The target is DNA polymerase III subunit delta from Anaerococcus sp.

Target sequence: DEIVTAEDVKDQLNEILNLNIFNLTDALSTKDGKRSIEVYETMRKSGEDLFMIYHMIIRQVRNLIGIKSLGSRGFNDSFMQKALGISPFELRKVKGFARNFSLEELFSLHDTLFDMEVRQKSGSFDMDLEIKILIGKIIK

Starting nanobody, numbered sequentially along the chain: EVQLVESGGGQVETGGSLRLSCQASGSISGVFFYAWFRQRPGKEREFVATIFTLGSPTTYGSSVKGRFTISRDNAKSTVYLQMNSLKPEDTAVYYCYAESRFRESWGQGTQVTVSS

Predicted structure:
């Protein structure tokens, strides 16, 4: 199709936004506080959907817990890919990232995220503030 | 500790359906995810499906995707596996699994037999 459509523009924007999201989750996963804040603020100022950012952070924490827990139980890579729903490439990255976290730390993050989910449903909820608090907890 | 008890297994013809249940009890507030595994005759135990506590997303093994559905009933502390379009290859002992903060938990298994 020689005509550029609104859908074509949306596809390019989604690809750029996806790269920014992975930049954020990678920075969080390496505990790079300065980078994490810079990428998050850039995404926020660009009008990125904060709920999408929140859910991608949840996804990363789930992957980290899964890798750490399933790996310690002796499950192989093929199994972990299927159980977590991630590619071989992403599995390798997350396995590397998992070294930066203890299992105890990861379950503390799980508790925090669960509490955030509950509060999101029950009243006032400042997603920007909550994500900043979450970033601070992850990079510590 | 988390205790898991499966039920709902049995014999069914090819193309049929079964619904497995897994009742969870004990320290279930700390469960990170539930899963179903199966062990086919002569094979190693293999992954079937997961459901995560946070946000309740699910994943599936490639051989069951589109045919099996994992779900949770929080009020009953029960995990289900709806198995549709069953094939003889689905014959196995099916195990419920829970990953919690402190330890893994396995059920005792329930037999599913799919006849030609």

All structures here are computed, and each gain, loss or preservation of binding is a prediction rather than a measurement.

## Candidate 1: G55D

Problem: The binder's G55, in CDR2, makes a backbone hydrogen bond to target E117. What does aspartate do here?

Solution: It is predicted to stabilize the complex greatly, and this candidate becomes the reference, the design to beat. D55 keeps the backbone bond and adds a hydrogen bond to target H55, which may outweigh the like charge of nearby E117.

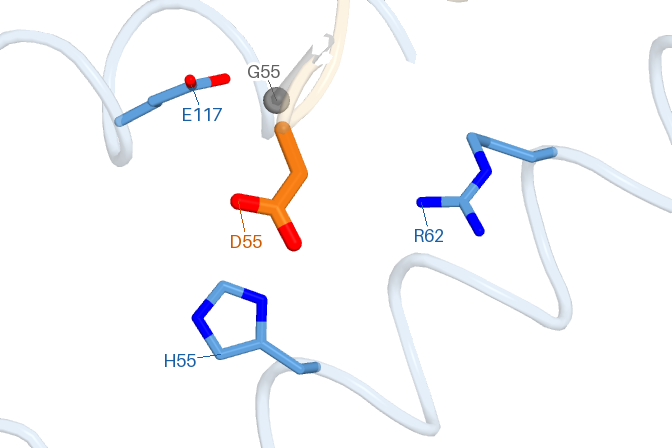
G55D near target H55, R62 and E117, with the old residue gray, the new one orange and the target blue. In every panel, a dashed line is a polar contact in that particular model; the text goes by what most predictions agree on, which may be fewer bonds.

## Candidate 2: F102Y

Problem: F102, in CDR3, packs against target I65, K68, S69, L103, L106 and F107, and its backbone bonds to R73. Does an added hydroxyl matter?

Solution: Predicted binding holds steady, and the reference stays. Y102 only grazes R73, but the binder's F32 gains packing on target R62 and G66, perhaps compensating.

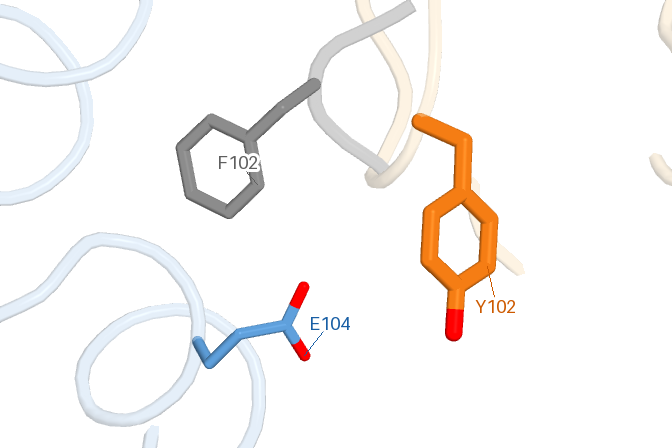
F102Y near target E104, with the old binder overlaid on the new pose.

## Candidate 3: T50L and F102V

Problem: T50, in CDR2, just brushes target A83, while F102 has the broad contacts described above. How do two aliphatic replacements fare?

Solution: The pair leaves predicted binding about the same and is not kept. L50 packs on A83, while V102 hardly reaches R73. The phenylalanine's packing appears dispensable.

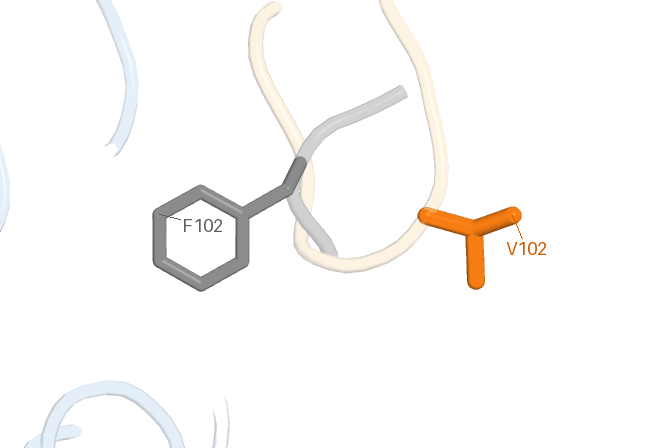
F102V, with the old binder overlaid on the new pose and no target residue close enough to draw.

## Candidate 4: P57F and E99L

Problem: P57, in CDR2, rests on target R62. E99, in CDR3, packs on S69 and forms a salt bridge with R73. What if both become large and nonpolar?

Solution: Together they are predicted to boost binding, giving a new reference. F57 lies against R62, and L99 against L70 and R73, while D55 trades its hydrogen bonds for packing on I58. Arginine's long carbon stem can accept nonpolar neighbors, which may help, though neither mutation can be credited alone.

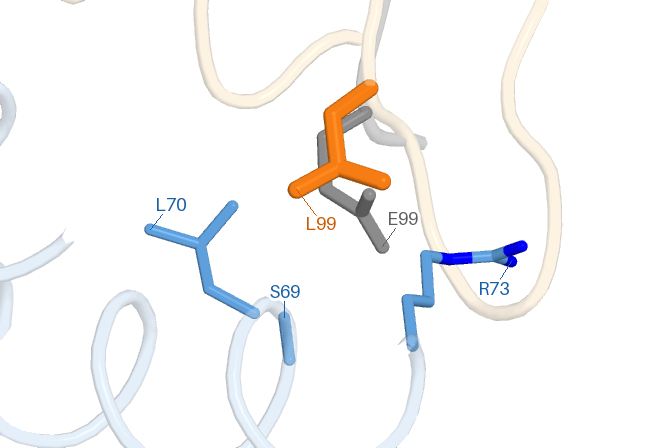
E99L with target S69, L70 and R73.

## Candidate 5: T53I, F102Y and E104D

Problem: T53, in CDR2, skims target H110 and F114. In CDR3, F102 now holds R73 through its backbone, and the binder's E104 packs on that arginine. What does replacing all three do?

Solution: Little changes in the predicted stability, so the reference stands. I53 has no lasting contact, Y102 grazes R73, and D104 still packs on it. These side chains probably contribute little.

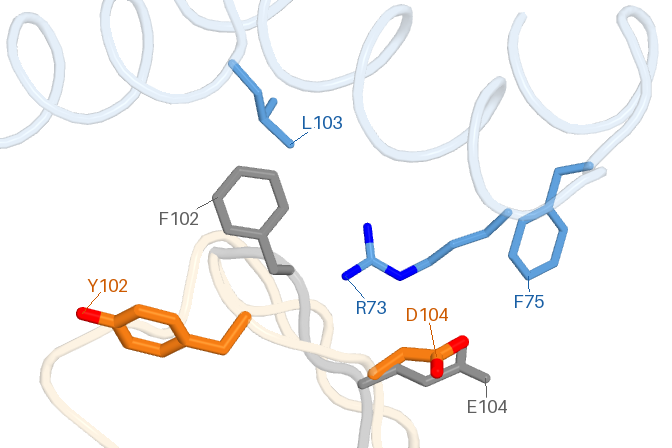
E104D and F102Y with target R73, F75 and L103.

## Candidate 6: F57E, L99R and R103Y

Problem: F57 packs on target R62, and L99 on L70 and R73, while R103, in CDR3, barely reaches R73. How do two charges and a tyrosine compare?

Solution: They are predicted to destabilize the complex severely and are dropped. E57 and R99 make only glancing contacts, and Y103 has no steady partner. Lost packing and a positive charge beside R73 are plausible causes.

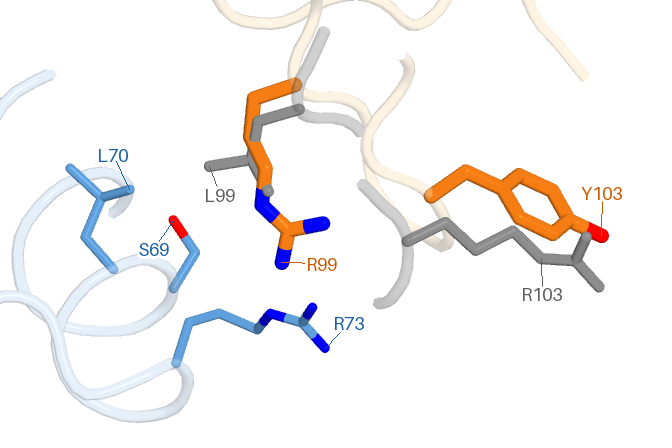
L99R and R103Y with target S69, L70 and R73.

## Candidate 7: F33G, F52Y and R101G

Problem: F33, in CDR1, touches target L70, and F52, in CDR2, covers R62, A83 and L84. R101, in CDR3, packs on target F107 and pairs with the target's E104. What follows from two glycines and a tyrosine?

Solution: Predicted binding diminishes sharply, and the reference stays. Y52 gains a hydrogen bond to the A83 backbone, but G33 loses L70 and G101 only skims the surface. The glycines remove packing and may also loosen their loops.

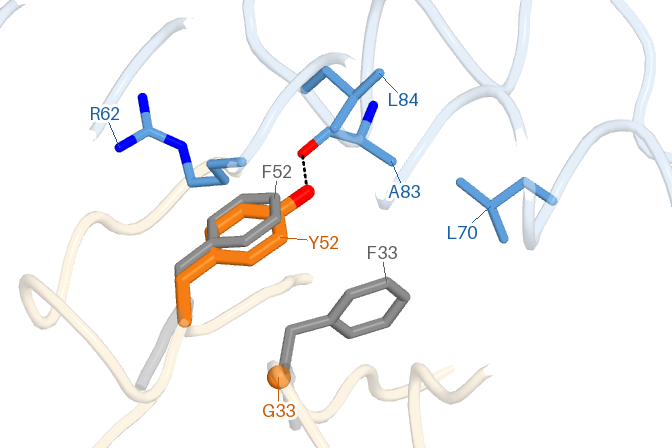
F52Y and F33G with target R62, L70, A83 and L84.

## Candidate 8: T53I and E104D

Problem: T53 lightly touches target H110 and F114, and the binder's E104 leans on R73. How do these mutations behave without F102Y?

Solution: They are predicted to preserve binding and are not adopted. D104 forms a salt bridge with R73, while I53 has no steady contact. The bridge may be too exposed to water to add much.

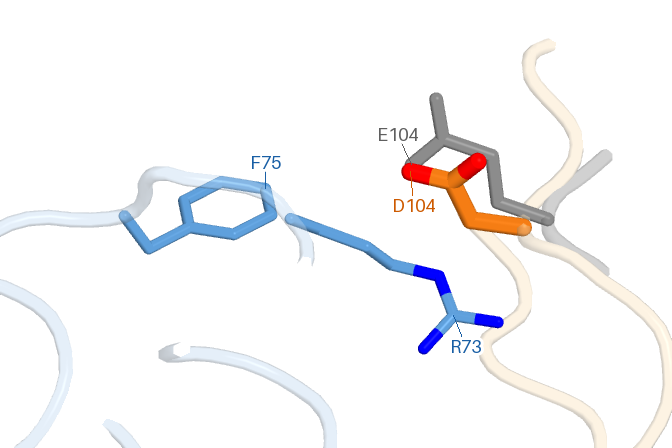
E104D with target R73 and F75.

## Candidate 9: L54Y and E104Y

Problem: L54, in CDR2, nestles among target I58, H110, L113 and F114, and the binder's E104 packs on R73. Does tyrosine suit these sites?

Solution: The complex is predicted to be far less stable, so neither is kept. Y54 reaches R62 but loses F114, and Y104 still touches R73. The binder's D55 and F102 also lose contacts. A rigid, polar-tipped ring may fit leucine's niche poorly, though Y104 could share the blame.

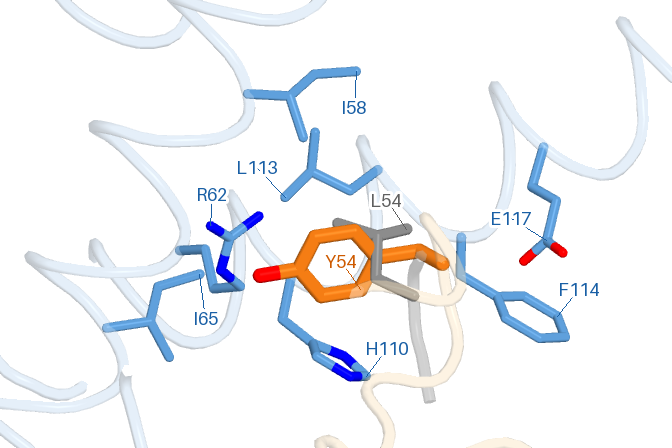
L54Y with target I58, R62, I65, H110, L113, F114 and E117.

## Candidate 10: F52M

Problem: F52 packs on target R62, A83 and L84. Can flexible methionine stand in for the ring?

Solution: This mutation is predicted to diminish binding, and F52 stays. M52 keeps R62 and L84 but loses A83, which the binder's T50 picks up. A broad, flat side chain likely covers this patch better.

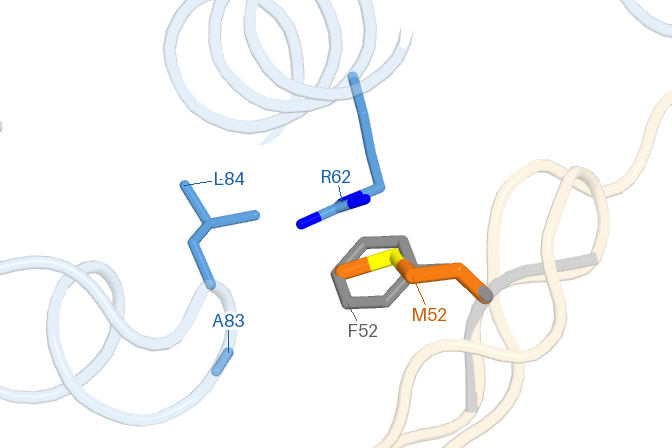
F52M with target R62, A83 and L84.

## Candidate 11: F32L, F102L and R103E

Problem: F32, in CDR1, spans target R62, I65, G66, F107 and H110. F102 bonds to R73 through its backbone, and R103 brushes it. What do two leucines and a charge reversal do?

Solution: The set is predicted to destabilize the complex and is discarded. L32 loses R62 and G66, while L102 and E103 scarcely touch R73. Reduced coverage may contribute, but the mutations cannot be separated.

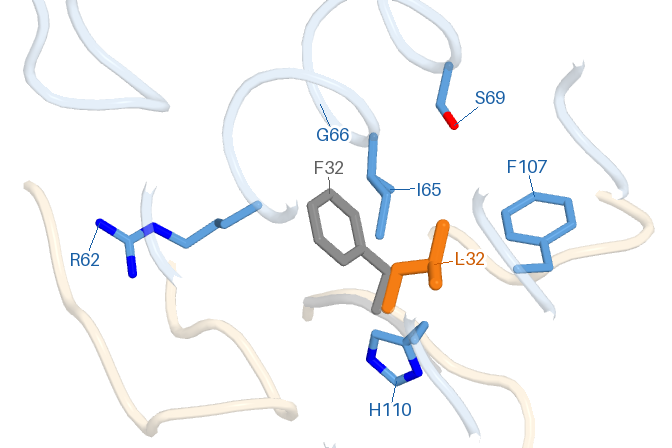
F32L with target R62, I65, G66, S69, F107 and H110.

## Candidate 12: E104D

Problem: The binder's E104 packs on target R73. What does shortening it do on its own?

Solution: Predicted binding is essentially unchanged, as is the reference. D104 makes a salt bridge with R73, and the binder's R101 makes one with D111. Extra ion pairs need not bring a gain, perhaps because water competes for them.

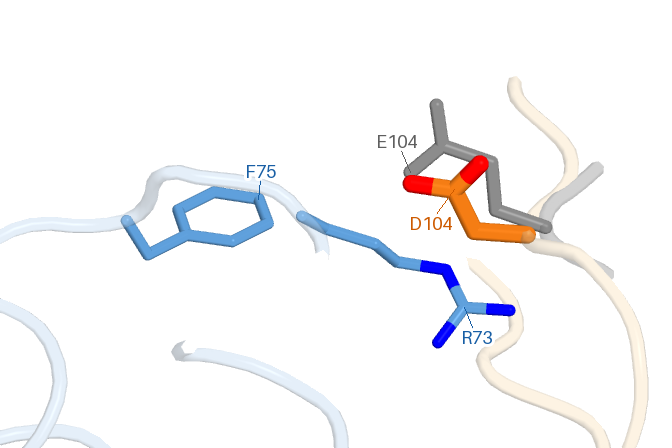
E104D with target R73 and F75.

## Candidate 13: F32L, F33M and F52W

Problem: F32 spans target R62, I65, G66, F107 and H110, F33 touches L70, and F52 covers R62, A83 and L84. What if the first two shrink and the third grows?

Solution: The combination is predicted to stabilize the complex and becomes the reference. W52 keeps the old contacts, adds G66 and L70, and hydrogen bonds to the A83 backbone. L32 retains I65 and F107, while M33 barely meets L70. Tryptophan seems to take over surface that the smaller residues vacate, so the three may work together.

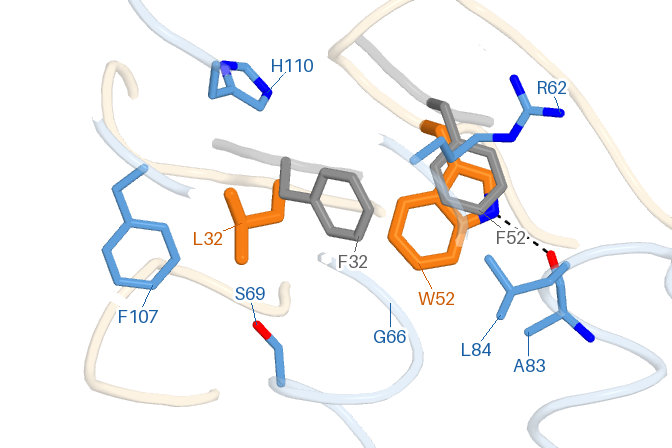
F52W and F32L with target R62, G66, S69, A83, L84, F107 and H110.

## Candidate 14: R103S and E104D

Problem: The binder's R103 grazes target R73, and its E104 now only brushes R73 and F75. Does trimming both matter?

Solution: The effect on predicted binding is negligible, and the reference holds. Backbone bonds to R73 shift from F102 to S100 and S103, while D104 hardly touches it. Both mutated side chains appear peripheral.

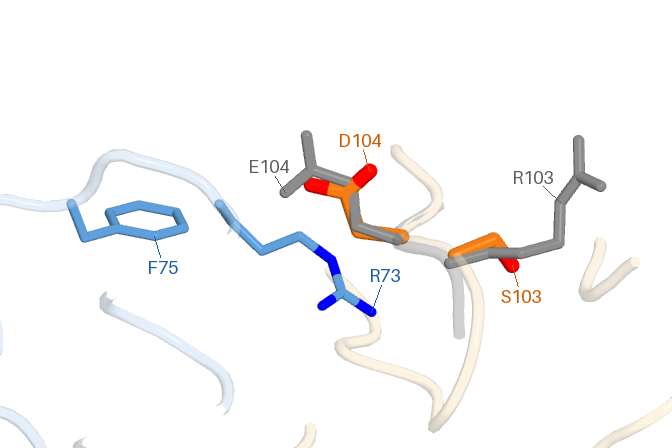
E104D and R103S with target R73 and F75.

## Candidate 15: T53I, F57S and R103S

Problem: T53 now hydrogen bonds to target H110, F57 packs on R62, and R103 skims R73. What do an isoleucine and two serines change?

Solution: Predicted stability stays level, and they are not carried forward. I53 loses the H110 bond, and D55 loses its salt bridge with R62. However, S57 hydrogen bonds to R62, and the S103 backbone to R73. A polar contact can apparently replace the ring at 57.

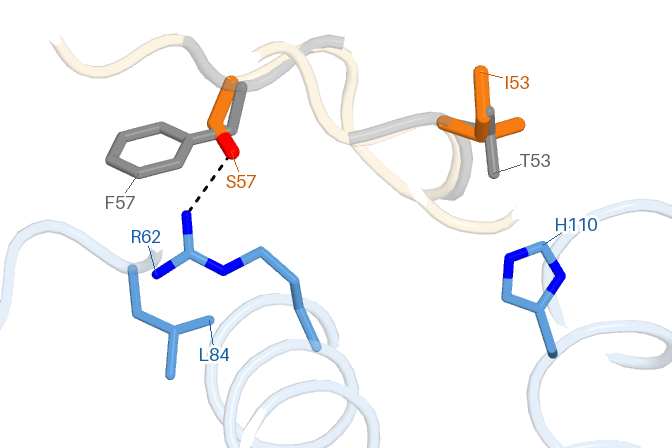
F57S and T53I with target R62, L84 and H110.

## Candidate 16: W52F and Y97I

Problem: W52 covers target R62, G66, L70, A83 and L84 and bonds to the A83 backbone. Y97, in CDR3, packs on F75. How do smaller hydrophobic residues fare?

Solution: They are predicted to diminish binding greatly, so the reference stands. F52 gives up G66, L70 and the hydrogen bond, and I97 no longer holds F75. Either loss could matter, especially with the smaller L32 and M33 in place.

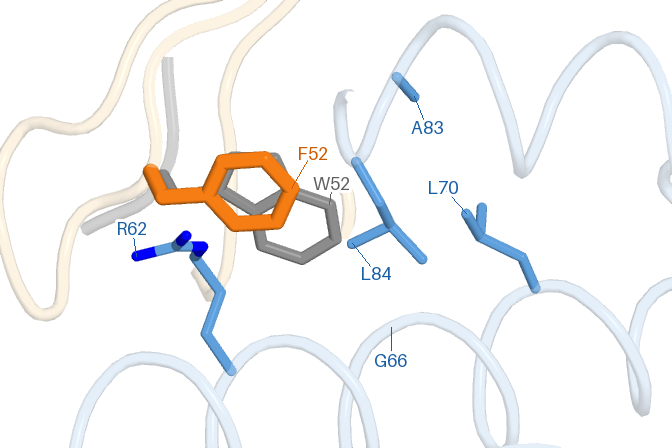
W52F with target R62, G66, L70, A83 and L84.

## Candidate 17: D55G and F57G

Problem: D55 packs on target I58 and R62 and forms a salt bridge with the latter, which F57 also touches. What happens with glycine at both?

Solution: A steep drop in stability is predicted, and the pair is dropped. G55 regains the backbone bond to E117, but G57 barely meets R62. Releasing R62 and making CDR2 more flexible are likely costs, consistent with candidate 1's preference for aspartate.

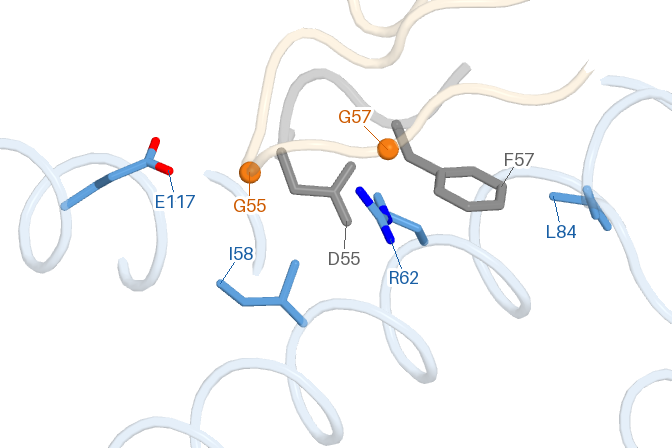
D55G and F57G with target I58, R62, L84 and E117.

## Candidate 18: W52Y and E104Q

Problem: W52 reaches from target R62 across G66 and L70 to A83 and L84, while the binder's E104 brushes R73 and F75. Can tyrosine and glutamine substitute?

Solution: They are predicted to destabilize the complex markedly and are not kept. Y52 preserves the A83 hydrogen bond but misses G66 and L70, and Q104 packs on R73. This suggests that tryptophan's breadth matters beyond its hydrogen bond, although the lost charge at 104 may contribute.

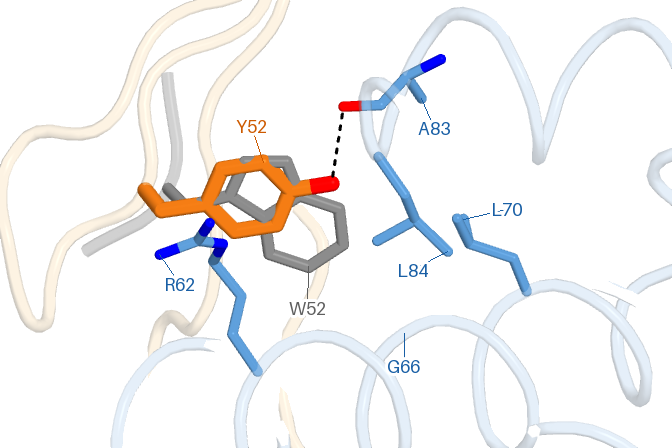
W52Y with target R62, G66, L70, A83 and L84.

## What this target wants

The best design is candidate 13, which carries F32L, F33M, F52W, G55D, P57F and E99L and is predicted to bind far better than the starting nanobody.

Final sequence: EVQLVESGGGQVETGGSLRLSCQASGSISGVLMYAWFRQRPGKEREFVATIWTLDSFTTYGSSVKGRFTISRDNAKSTVYLQMNSLKPEDTAVYYCYALSRFRESWGQGTQVTVSS

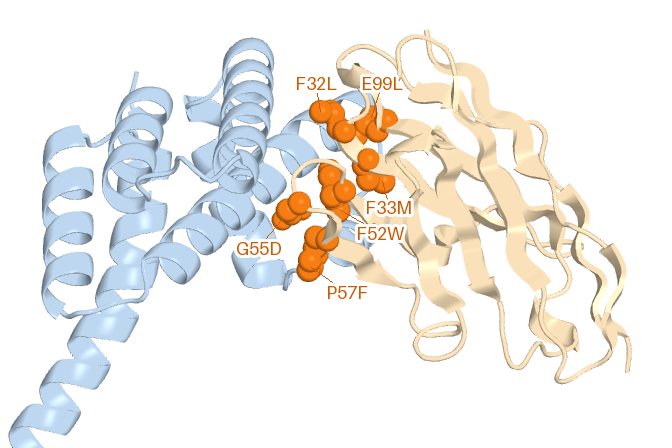
The final complex, with the target pale blue, the binder pale orange and the mutated side chains as orange spheres.

The predictions favor close coverage of the target's helices, led by CDR2. They prefer tryptophan at binder position 52, alongside L32 and M33, to span target R62, G66, L70, A83 and L84. Leucine at 54 fits against I58, V61 and L113. Aspartate at 55, the one gain traced to a single mutation, ends up paired with R62, which position 57 can meet with either a ring or a serine hydrogen bond.

Around this core, the binder's T50 and T59 bond to the target backbone at A83, and framework F37 and F47 cover F79. In CDR3, the favored design has an aromatic at 97 against F75, leucine at 99 against L70 and R73, and arginine at 101 against F107 and D111. Positions 53, 102 and 103 tolerate some variation, and 104 accepts either acid.

The predictions argue against shrinking residue 52. With less certainty, because these mutations came in groups, they also disfavor glycine at 33, 55, 57 or 101, tyrosine at 54, glutamate at 57, isoleucine at 97, arginine at 99 and uncharged residues at 104.